# Tuning a minibinder against a SpoVG family protein

The target is a SpoVG family protein from the Microgenomates group, and the surface our binder covers is mostly loop. It includes a loop bearing histidine, glycine and phenylalanine, parts of the neighbouring strands and a helix, and a C-terminal tail rich in leucine and isoleucine.

Target sequence: MKILDTVKIKIRLKGIDDNPLAIVTLNLNDEIELRFCPILWKQSHTGLFFTMPSLKSHGFQNCVVILNEEEYKELQSKVMQEFLEKAKEHYYPDEFKKIEAAVNKEKEEELNIDELPI

The starting binder is a helical design of 83 residues: SQAKDNLDVMKSAEDAQKELRKLKKEGKSVDEVEKFFKEQSVKLKAQMKELLKKYRVSPYLKQYFIDFSYKFHKELMDYVKAN

Structure prediction before any mutation:
């Protein structure tokens, strides 16, 4: 079973300054519903990313793990694409430019420990 | 486990901040506080590098460590400026 062939994506958009910026529900094959999957701003709105629900009390471990990494990345891309389509119609043009920039910056950014001020 | 190792990094970061604040409250010299900061920074970076090598690390934990790093550094700089 391919996740992308059976997934139905529902996105609830919040205010531009809310974090999460959006809440995603994934319906898998009409058999499983994954709720409260966030689209999160990075600090200072420098990035936006989709992830699975997680627990801070467990070191931000995801409650759900998609074991096939390629399928997970494809799912993330599909979610973000649908998010951008909805966001374009929902937010003011200048707000949407910030959103689009943050989405694109996240695709390029990796954590570099040596660049941190410590 | 990954959960335990993640929590260990978070605890180490929290403990470092608490100890920095204690040294500041005790009136330790800038040199002593800077030495502590450097030692903890090396230790924490090594710990985080180990975690990144061993696991697929959550974006949440990556951002937590970034936020901690800037906060920890700012608290040092504020002390240096004041003294």
């Amino acid at each position: 079973m391919k996740i992308l062939d059976t997934v139905k994506i529902k996105i609830r958009l919040k205010g531009i300054d809310d974090n999460p910026l959006a809440i995603v529900t994934l319906n898998l094959n009409d058999e499983i519903e994954l709720r409260f999957c966030p689209i999160l701003w990075k600090q200072s709105h420098t990035g936006l990313f989709f992830t699975m629900p997680s627990l801070k009390s467990h070191g931000f471990q995801n409650c759900v793990v998609i074991l096939n990494e390629e399928e997970y990345k494809e799912l993330q891309s599909k979610v973000m694409q649908e998010f951008l389509e909805k966001a374009k119609e929902h937010y003011y043009p200048d707000e949407f430019k910030k959103i689009e920039a943050a989405v694109n910056k996240e695709k390029e950014e990796e954590l570099n420990i040596d660049e941190l001020p410590i | 486990s990954q959960a335990k190792d993640n929590l260990d990094v978070m605890k180490s970061a929290e403990d470092a901040q608490k100890e920095l604040r204690k040294l500041k409250k005790e009136g330790k010299s800038v040199d002593e506080v800077e030495k502590f900061f450097k030692e903890q920074s090396v230790k924490l970076k090594a710990q985080m590098k180990e975690l990144l090598k061993k696991y697929r690390v959550s974006p949440y934990l990556k951002q937590y460590f970034i936020d901690f790093s800037y906060k920890f550094h700012k608290e040092l700089m504020d002390y240096v400026k004041a003294n």

Every structure and every effect on binding here comes from computer prediction, not measurement. Each variant is built on, and compared with, the best design so far, which we call the reference.

## 1. Tyrosine 60 to valine

Changing tyrosine 60 to valine, in the binder's third helix, makes predicted binding far better. The starting design has no reliable placement on the target, whereas Val60 rests against target Phe60. A compact hydrophobic side chain may fit where the large tyrosine cannot. This variant becomes the reference.

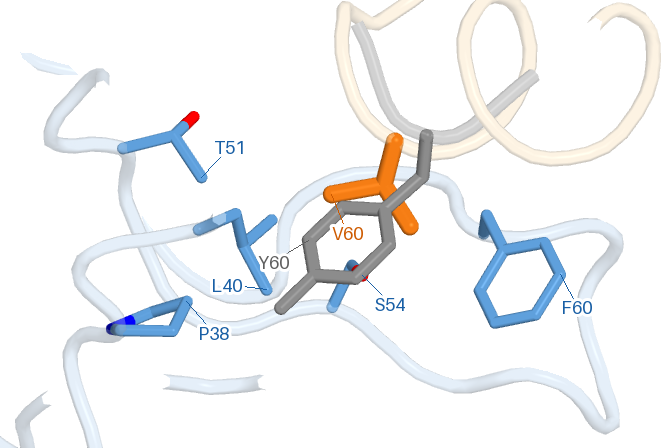
Tyrosine 60 (gray) to valine (orange), with target residues including Leu40, Thr51 and Phe60 in blue. Throughout, dashed lines are the polar contacts of just the one model drawn; some don't hold up in repeat predictions, and the text doesn't count them.

## 2. Serine 69 to phenylalanine

In the serine 69 to phenylalanine variant, the modelled interaction weakens. On helix 3, serine touches target Leu116 and Ile118, while the ring touches Leu116 and Pro117. Binder Lys45 also moves its hydrogen bond from the backbone of target Ile118 to that of Leu116, suggesting that the bulk displaces the tail. Serine stays.

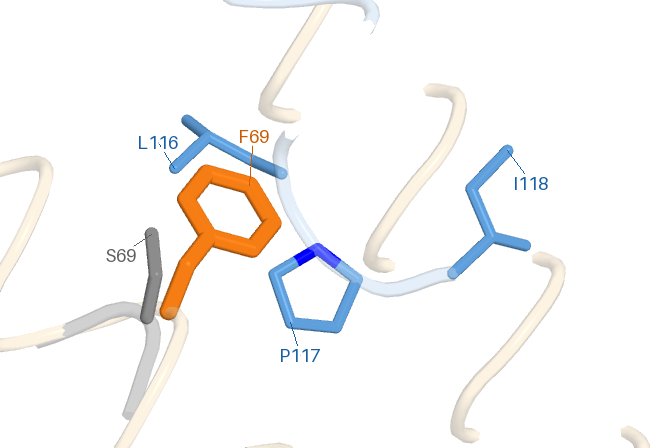
Serine 69 to phenylalanine, beside target Leu116, Pro117 and Ile118.

## 3. Lysine 45 to leucine, phenylalanine 65 to isoleucine

If lysine 45 becomes leucine and phenylalanine 65 becomes isoleucine, the binder is expected to bind about as strongly. Leu45, on helix 2, still meets target Ile113 and Ile118 but cannot make lysine's hydrogen bond. Ile65, on helix 3, trades target Ile113, Leu116 and Ile118 for Leu111. The tail seems to accept several hydrophobic arrangements. Neither change is kept.

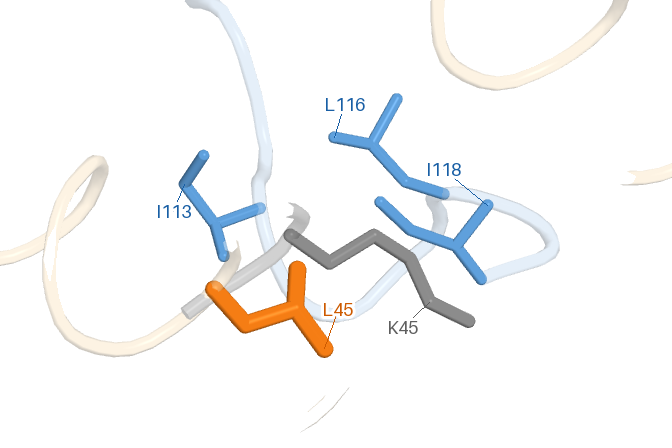
Lysine 45 to leucine, with target Ile113, Leu116 and Ile118.

## 4. Phenylalanine 65 to methionine, phenylalanine 68 to lysine

Changing phenylalanine 65 to methionine and phenylalanine 68 to lysine, both on helix 3, leaves predicted binding about the same. Met65 gives up the ring's tail contacts and only grazes target Leu111. Lys68 loses a faint contact with target Ile118, which binder Leu44 now meets, perhaps compensating. The reference stands.

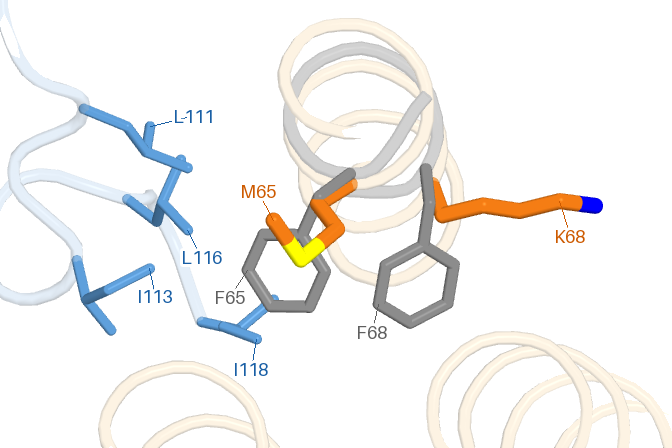
Phenylalanine 65 to methionine and phenylalanine 68 to lysine, with target Leu111, Ile113, Leu116 and Ile118.

## 5. Proline 59 to glutamate, histidine 73 to aspartate

With proline 59 changed to glutamate and histidine 73 to aspartate, both on helix 3, the computed interaction strengthens. Proline touches only target Phe49. Glutamate keeps that contact and hydrogen bonds to target Thr51, Tyr72 and Gln76, all suitable donors for a carboxylate. Asp73 loses histidine's contact with target Pro117, and binder Arg56 gains hydrogen bonds to the target's backbone.

Glutamate's network is a plausible cause, but neither change is tested alone. Both enter the reference.

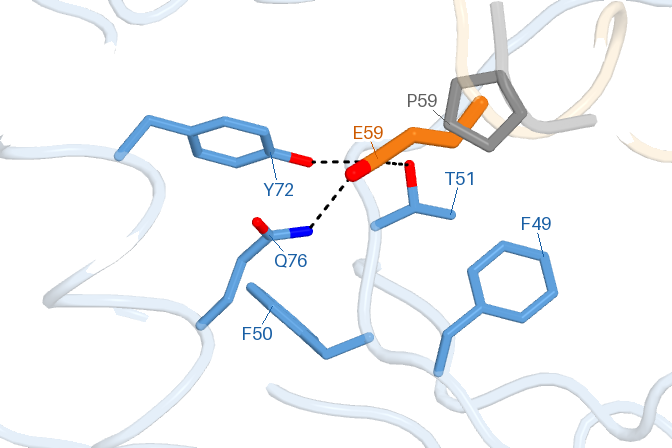
Proline 59 to glutamate, with target Phe49, Thr51, Tyr72 and Gln76.

## 6. Glutamine 2 to methionine

If glutamine 2 becomes methionine, the binder is predicted to bind far less strongly. Either side chain touches target Gln61 from the start of helix 1, but the binder shifts, losing contacts with target Ser57, His58 and Ile66. A polar amide may help position this helix in a way methionine cannot. Glutamine stays.

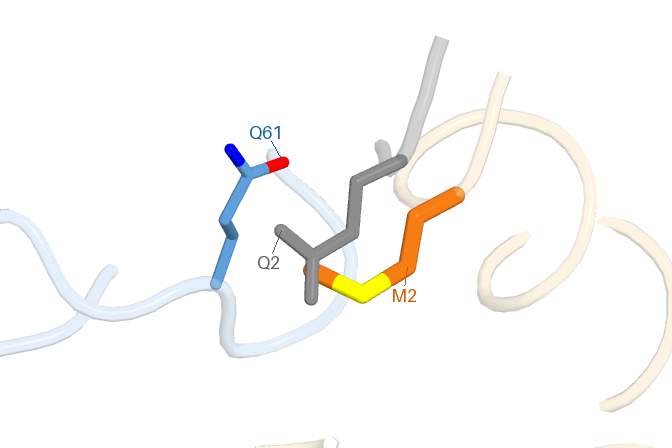
Glutamine 2 to methionine, beside target Gln61.

## 7. Asparagine 6 to glutamine

Changing asparagine 6 to glutamine makes modelled binding far worse. Both amides hydrogen bond to the backbone of target Gly59, but only asparagine also nestles against it. Nearby binder residues lose contacts with target Ser57, His58 and Gln61, so the extra methylene may push helix 1 away. New tail contacts do not make up for it, and the change is dropped.

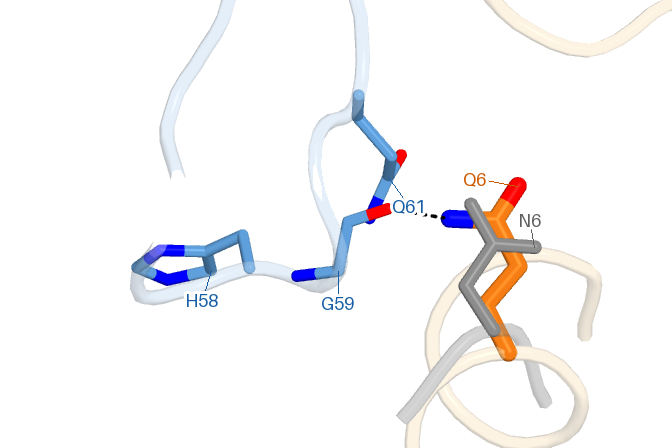
Asparagine 6 to glutamine, with target His58, Gly59 and Gln61.

## 8. Leucine 7 to methionine, arginine 56 to glutamine

In the variant combining leucine 7 to methionine with arginine 56 to glutamine, the predicted interaction weakens. Met7, on helix 1, keeps target Gly59 and swaps Ser57 for His58. Gln56, in a binder loop, loses arginine's salt bridge to target Glu69 and its hydrogen bonds to the backbone of target Ile66 and Leu67. That loss looks costlier, though the pairing leaves the cause open. Neither is kept.

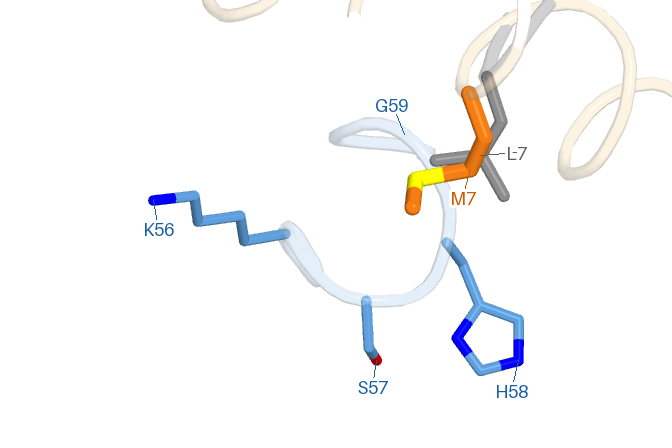
Leucine 7 to methionine, with target Ser57, His58 and Gly59.

## 9. Leucine 7 to phenylalanine

If leucine 7 becomes phenylalanine, the binder is expected to bind less strongly. The ring adds target His58 to leucine's contacts with Ser57 and Gly59. However, binder Met10 loses target Gly59 and binder Tyr64 loses target Phe60, as though the ring crowds its neighbours off the loop. Leucine stays.

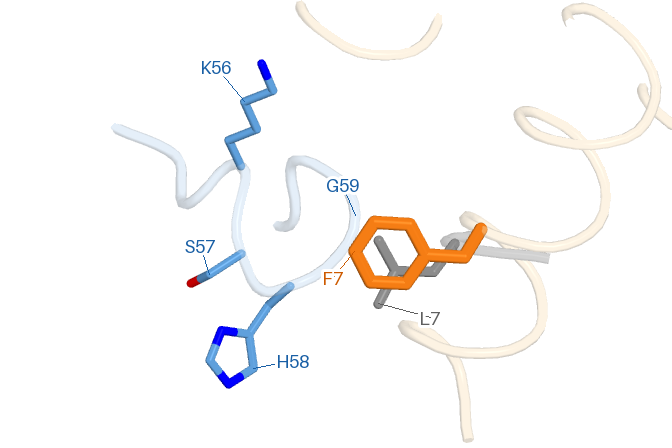
Leucine 7 to phenylalanine, with target Ser57, His58 and Gly59.

## 10. Alanine 3 to valine

Changing alanine 3 to valine, on helix 1, makes little difference to computed binding. Both touch target His58, and valine leans against target Gln61 where alanine's backbone makes a hydrogen bond. The exchange appears even, and the reference keeps alanine.

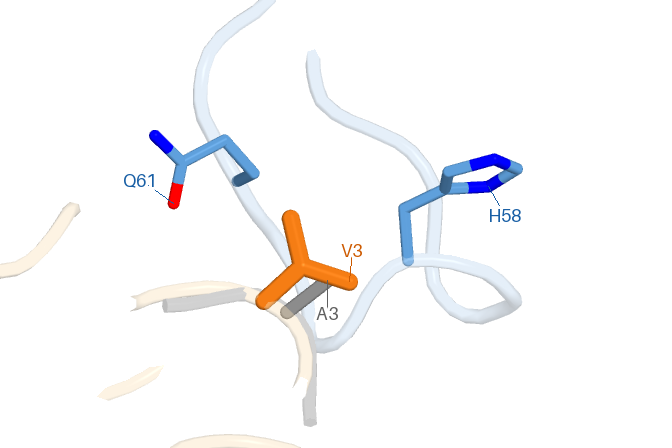
Alanine 3 to valine, beside target His58 and Gln61.

## 11. Leucine 61 to threonine

In the leucine 61 to threonine variant, the modelled interaction is roughly preserved. This helix 3 position exchanges hydrophobic contact with target Phe60 for a hydrogen bond to the backbone of target Gly59. Threonine's hydroxyl may repay the lost packing, but the change is not kept.

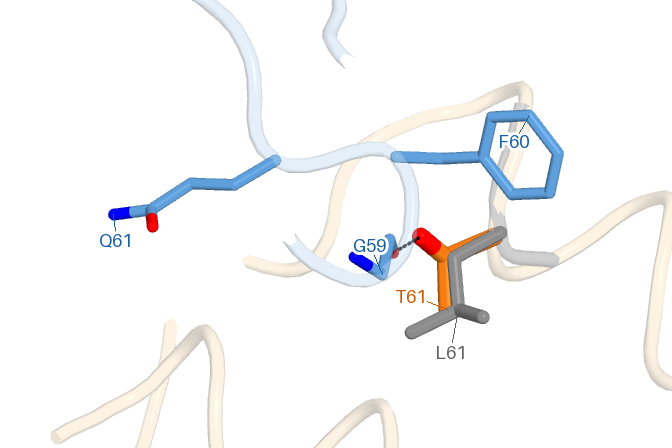
Leucine 61 to threonine, with target Gly59, Phe60 and Gln61.

## 12. Asparagine 6 to tyrosine

If asparagine 6 becomes tyrosine, the binder is predicted to bind far less strongly. Asparagine fits closely against target Gly59, whereas this variant cannot be placed reliably, leaving no contacts to read. Together with the glutamine result, this suggests little room for a larger side chain. Asparagine stays.

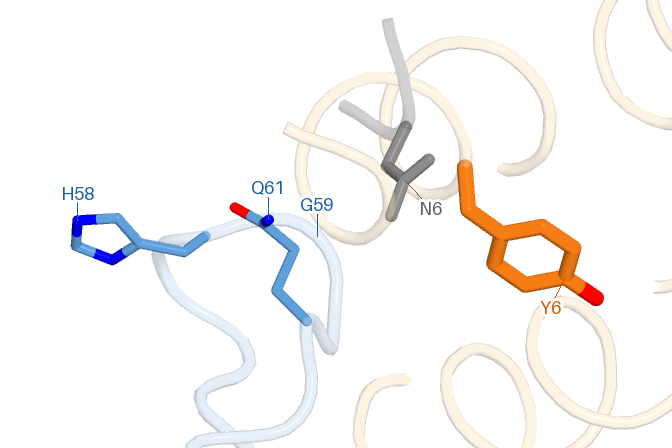
Asparagine 6 to tyrosine, laid onto the reference pose, with target His58, Gly59 and Gln61.

## 13. Leucine 52 to methionine

Changing leucine 52 to methionine, on helix 2, makes predicted binding better. Leucine touches only target Ile113, while the longer, flexible methionine also reaches Leu111. Binder Phe37, Lys45 and Ser69 gain tail contacts too, so bridging these two hydrophobic residues may settle the whole segment. This variant becomes the reference.

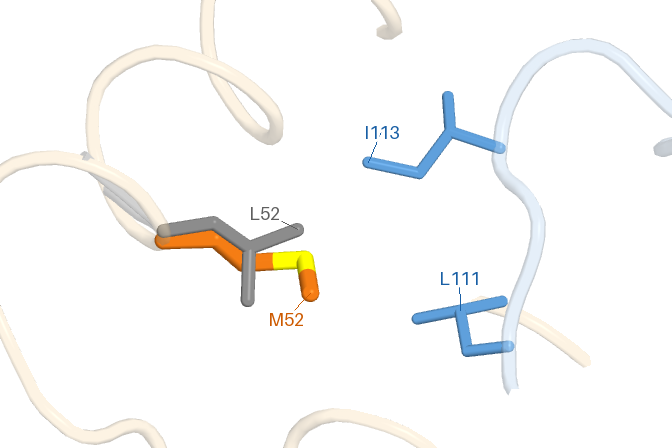
Leucine 52 to methionine, beside target Leu111 and Ile113.

## 14. Arginine 56 to tryptophan, valine 60 to isoleucine

With arginine 56 changed to tryptophan and valine 60 to isoleucine, the computed interaction weakens sharply. Tryptophan loses arginine's salt bridge and hydrogen bonds, merely brushing target Asn62 and Tyr72. Ile60 keeps target Phe60 and adds Leu40 and Thr51. The lost polar network is the likelier cause, though crowding by isoleucine cannot be excluded. Both are dropped.

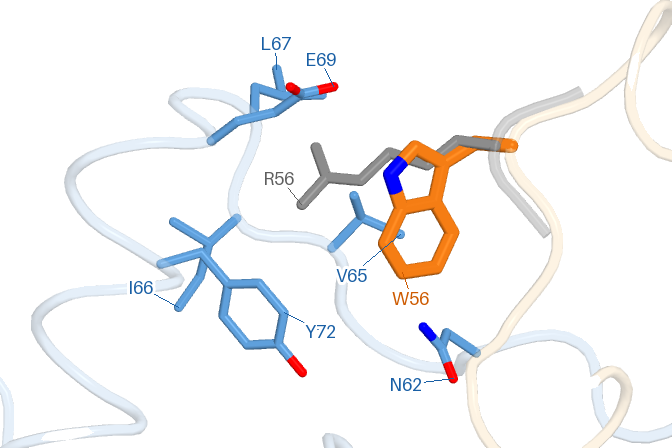
Arginine 56 to tryptophan, with target Asn62, Ile66, Leu67, Glu69 and Tyr72.

## 15. Lysine 62 to tyrosine

If lysine 62 becomes tyrosine, the binder is expected to bind about as strongly. Lysine, on helix 3, lies against target Leu111, whereas tyrosine hydrogen bonds to its backbone. Binder Met52 and Ile66 lose touch with that leucine, possibly cancelling the gain. Lysine stays.

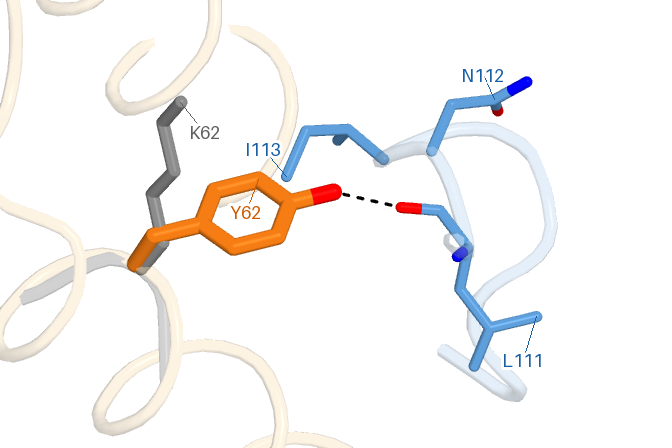
Lysine 62 to tyrosine, with target Leu111, Asn112 and Ile113.

## 16. Arginine 56 to glycine

Changing arginine 56 to glycine makes modelled binding far worse. The salt bridge to target Glu69 disappears, along with the hydrogen bonds to target Ile66 and Leu67. This change isolates the position and supports arginine's positively charged tip as an anchor, although glycine may also loosen the binder's loop. Arginine stays.

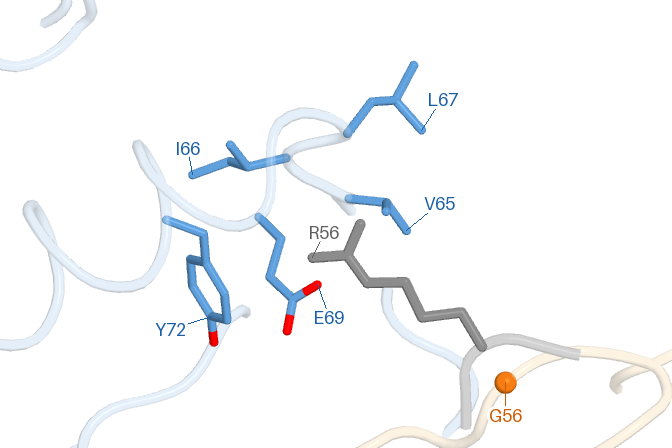
Arginine 56 to glycine, with target Ile66, Leu67 and Glu69.

## 17. Methionine 48 to phenylalanine

In the methionine 48 to phenylalanine variant, the predicted interaction is essentially preserved. Both side chains reach from helix 2 to target Ile113, which seems to accept either hydrophobic partner. The reference keeps methionine.

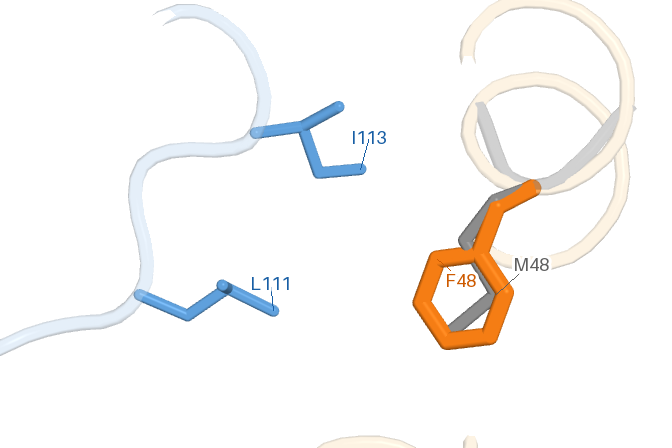
Methionine 48 to phenylalanine, beside target Leu111 and Ile113.

## 18. Isoleucine 66 to valine

If isoleucine 66 becomes valine, computed binding is about as strong. The shorter side chain on helix 3 holds target Leu116 but releases Leu111, a contact that may be dispensable because other binder residues cover it. Isoleucine stays.

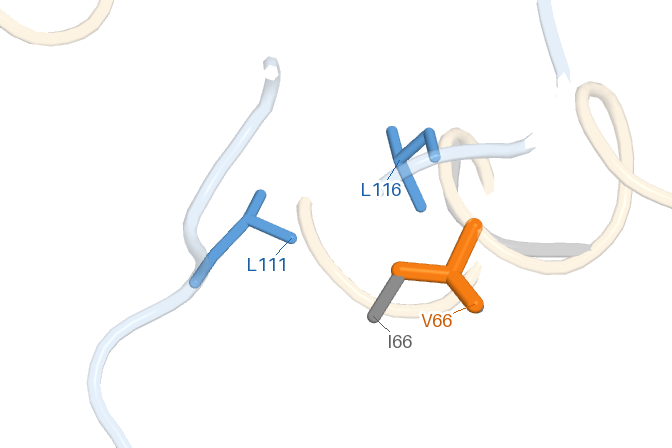
Isoleucine 66 to valine, beside target Leu111 and Leu116.

## 19. Phenylalanine 68 to methionine

Changing phenylalanine 68 to methionine leaves predicted binding about the same. Each only skims target Ile118, which fits a position at the rim of the interface. The change is not kept.

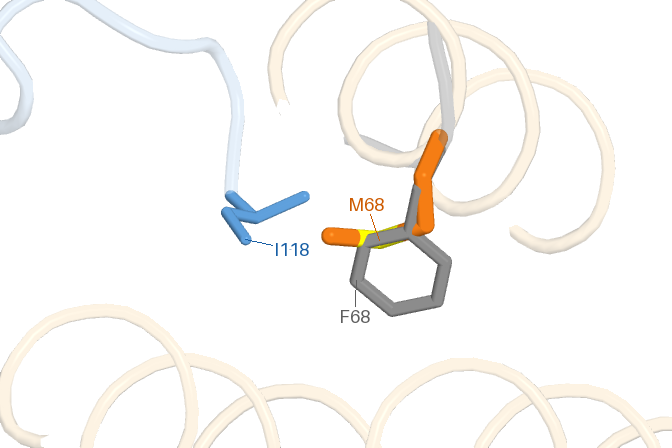
Phenylalanine 68 to methionine, beside target Ile118.

## What this target wants from a binder

The best design is variant 13, carrying tyrosine 60 to valine, proline 59 to glutamate, histidine 73 to aspartate and leucine 52 to methionine. Its interface is modelled with confidence, and it is predicted to bind far better than the start.

Final sequence: SQAKDNLDVMKSAEDAQKELRKLKKEGKSVDEVEKFFKEQSVKLKAQMKELMKKYRVSEVLKQYFIDFSYKFDKELMDYVKAN

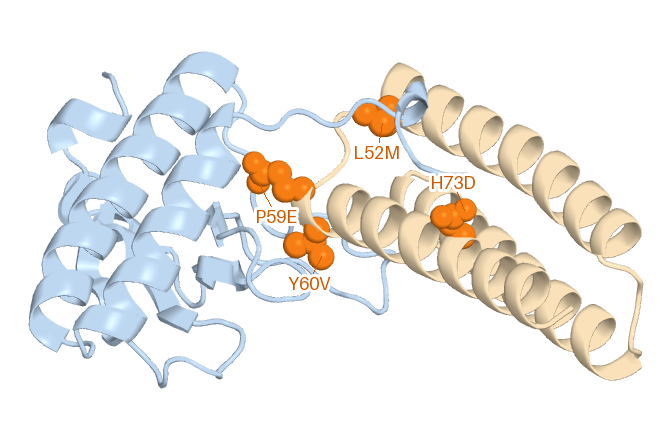
The final complex, with the target pale blue, the binder pale orange and the changed side chains as orange spheres.

Along the target loop from Ser57 to Gln61, the predictions favor a close fit: compact, hydrophobic Val60 on the binder against target Phe60, the short amide of binder Asn6 at target Gly59, and polar binder Gln2 at target Gln61. Nearby, they favor charged side chains that form networks. Binder Arg56 ties into target Glu69 and the adjacent backbone, and binder Glu59 reaches target Thr51, Tyr72 and Gln76, though its benefit is seen only together with binder Asp73.

At the target's tail, the predictions favor hydrophobic cover, with binder Met52 spanning target Leu111 and Ile113. Binder positions 45, 48, 62, 65, 66 and 68 tolerate the replacements tried. The binder changes to avoid, by these predictions, are added bulk at position 6, aromatic rings at 7, 60 or 69, methionine at 2, and any loss of Arg56.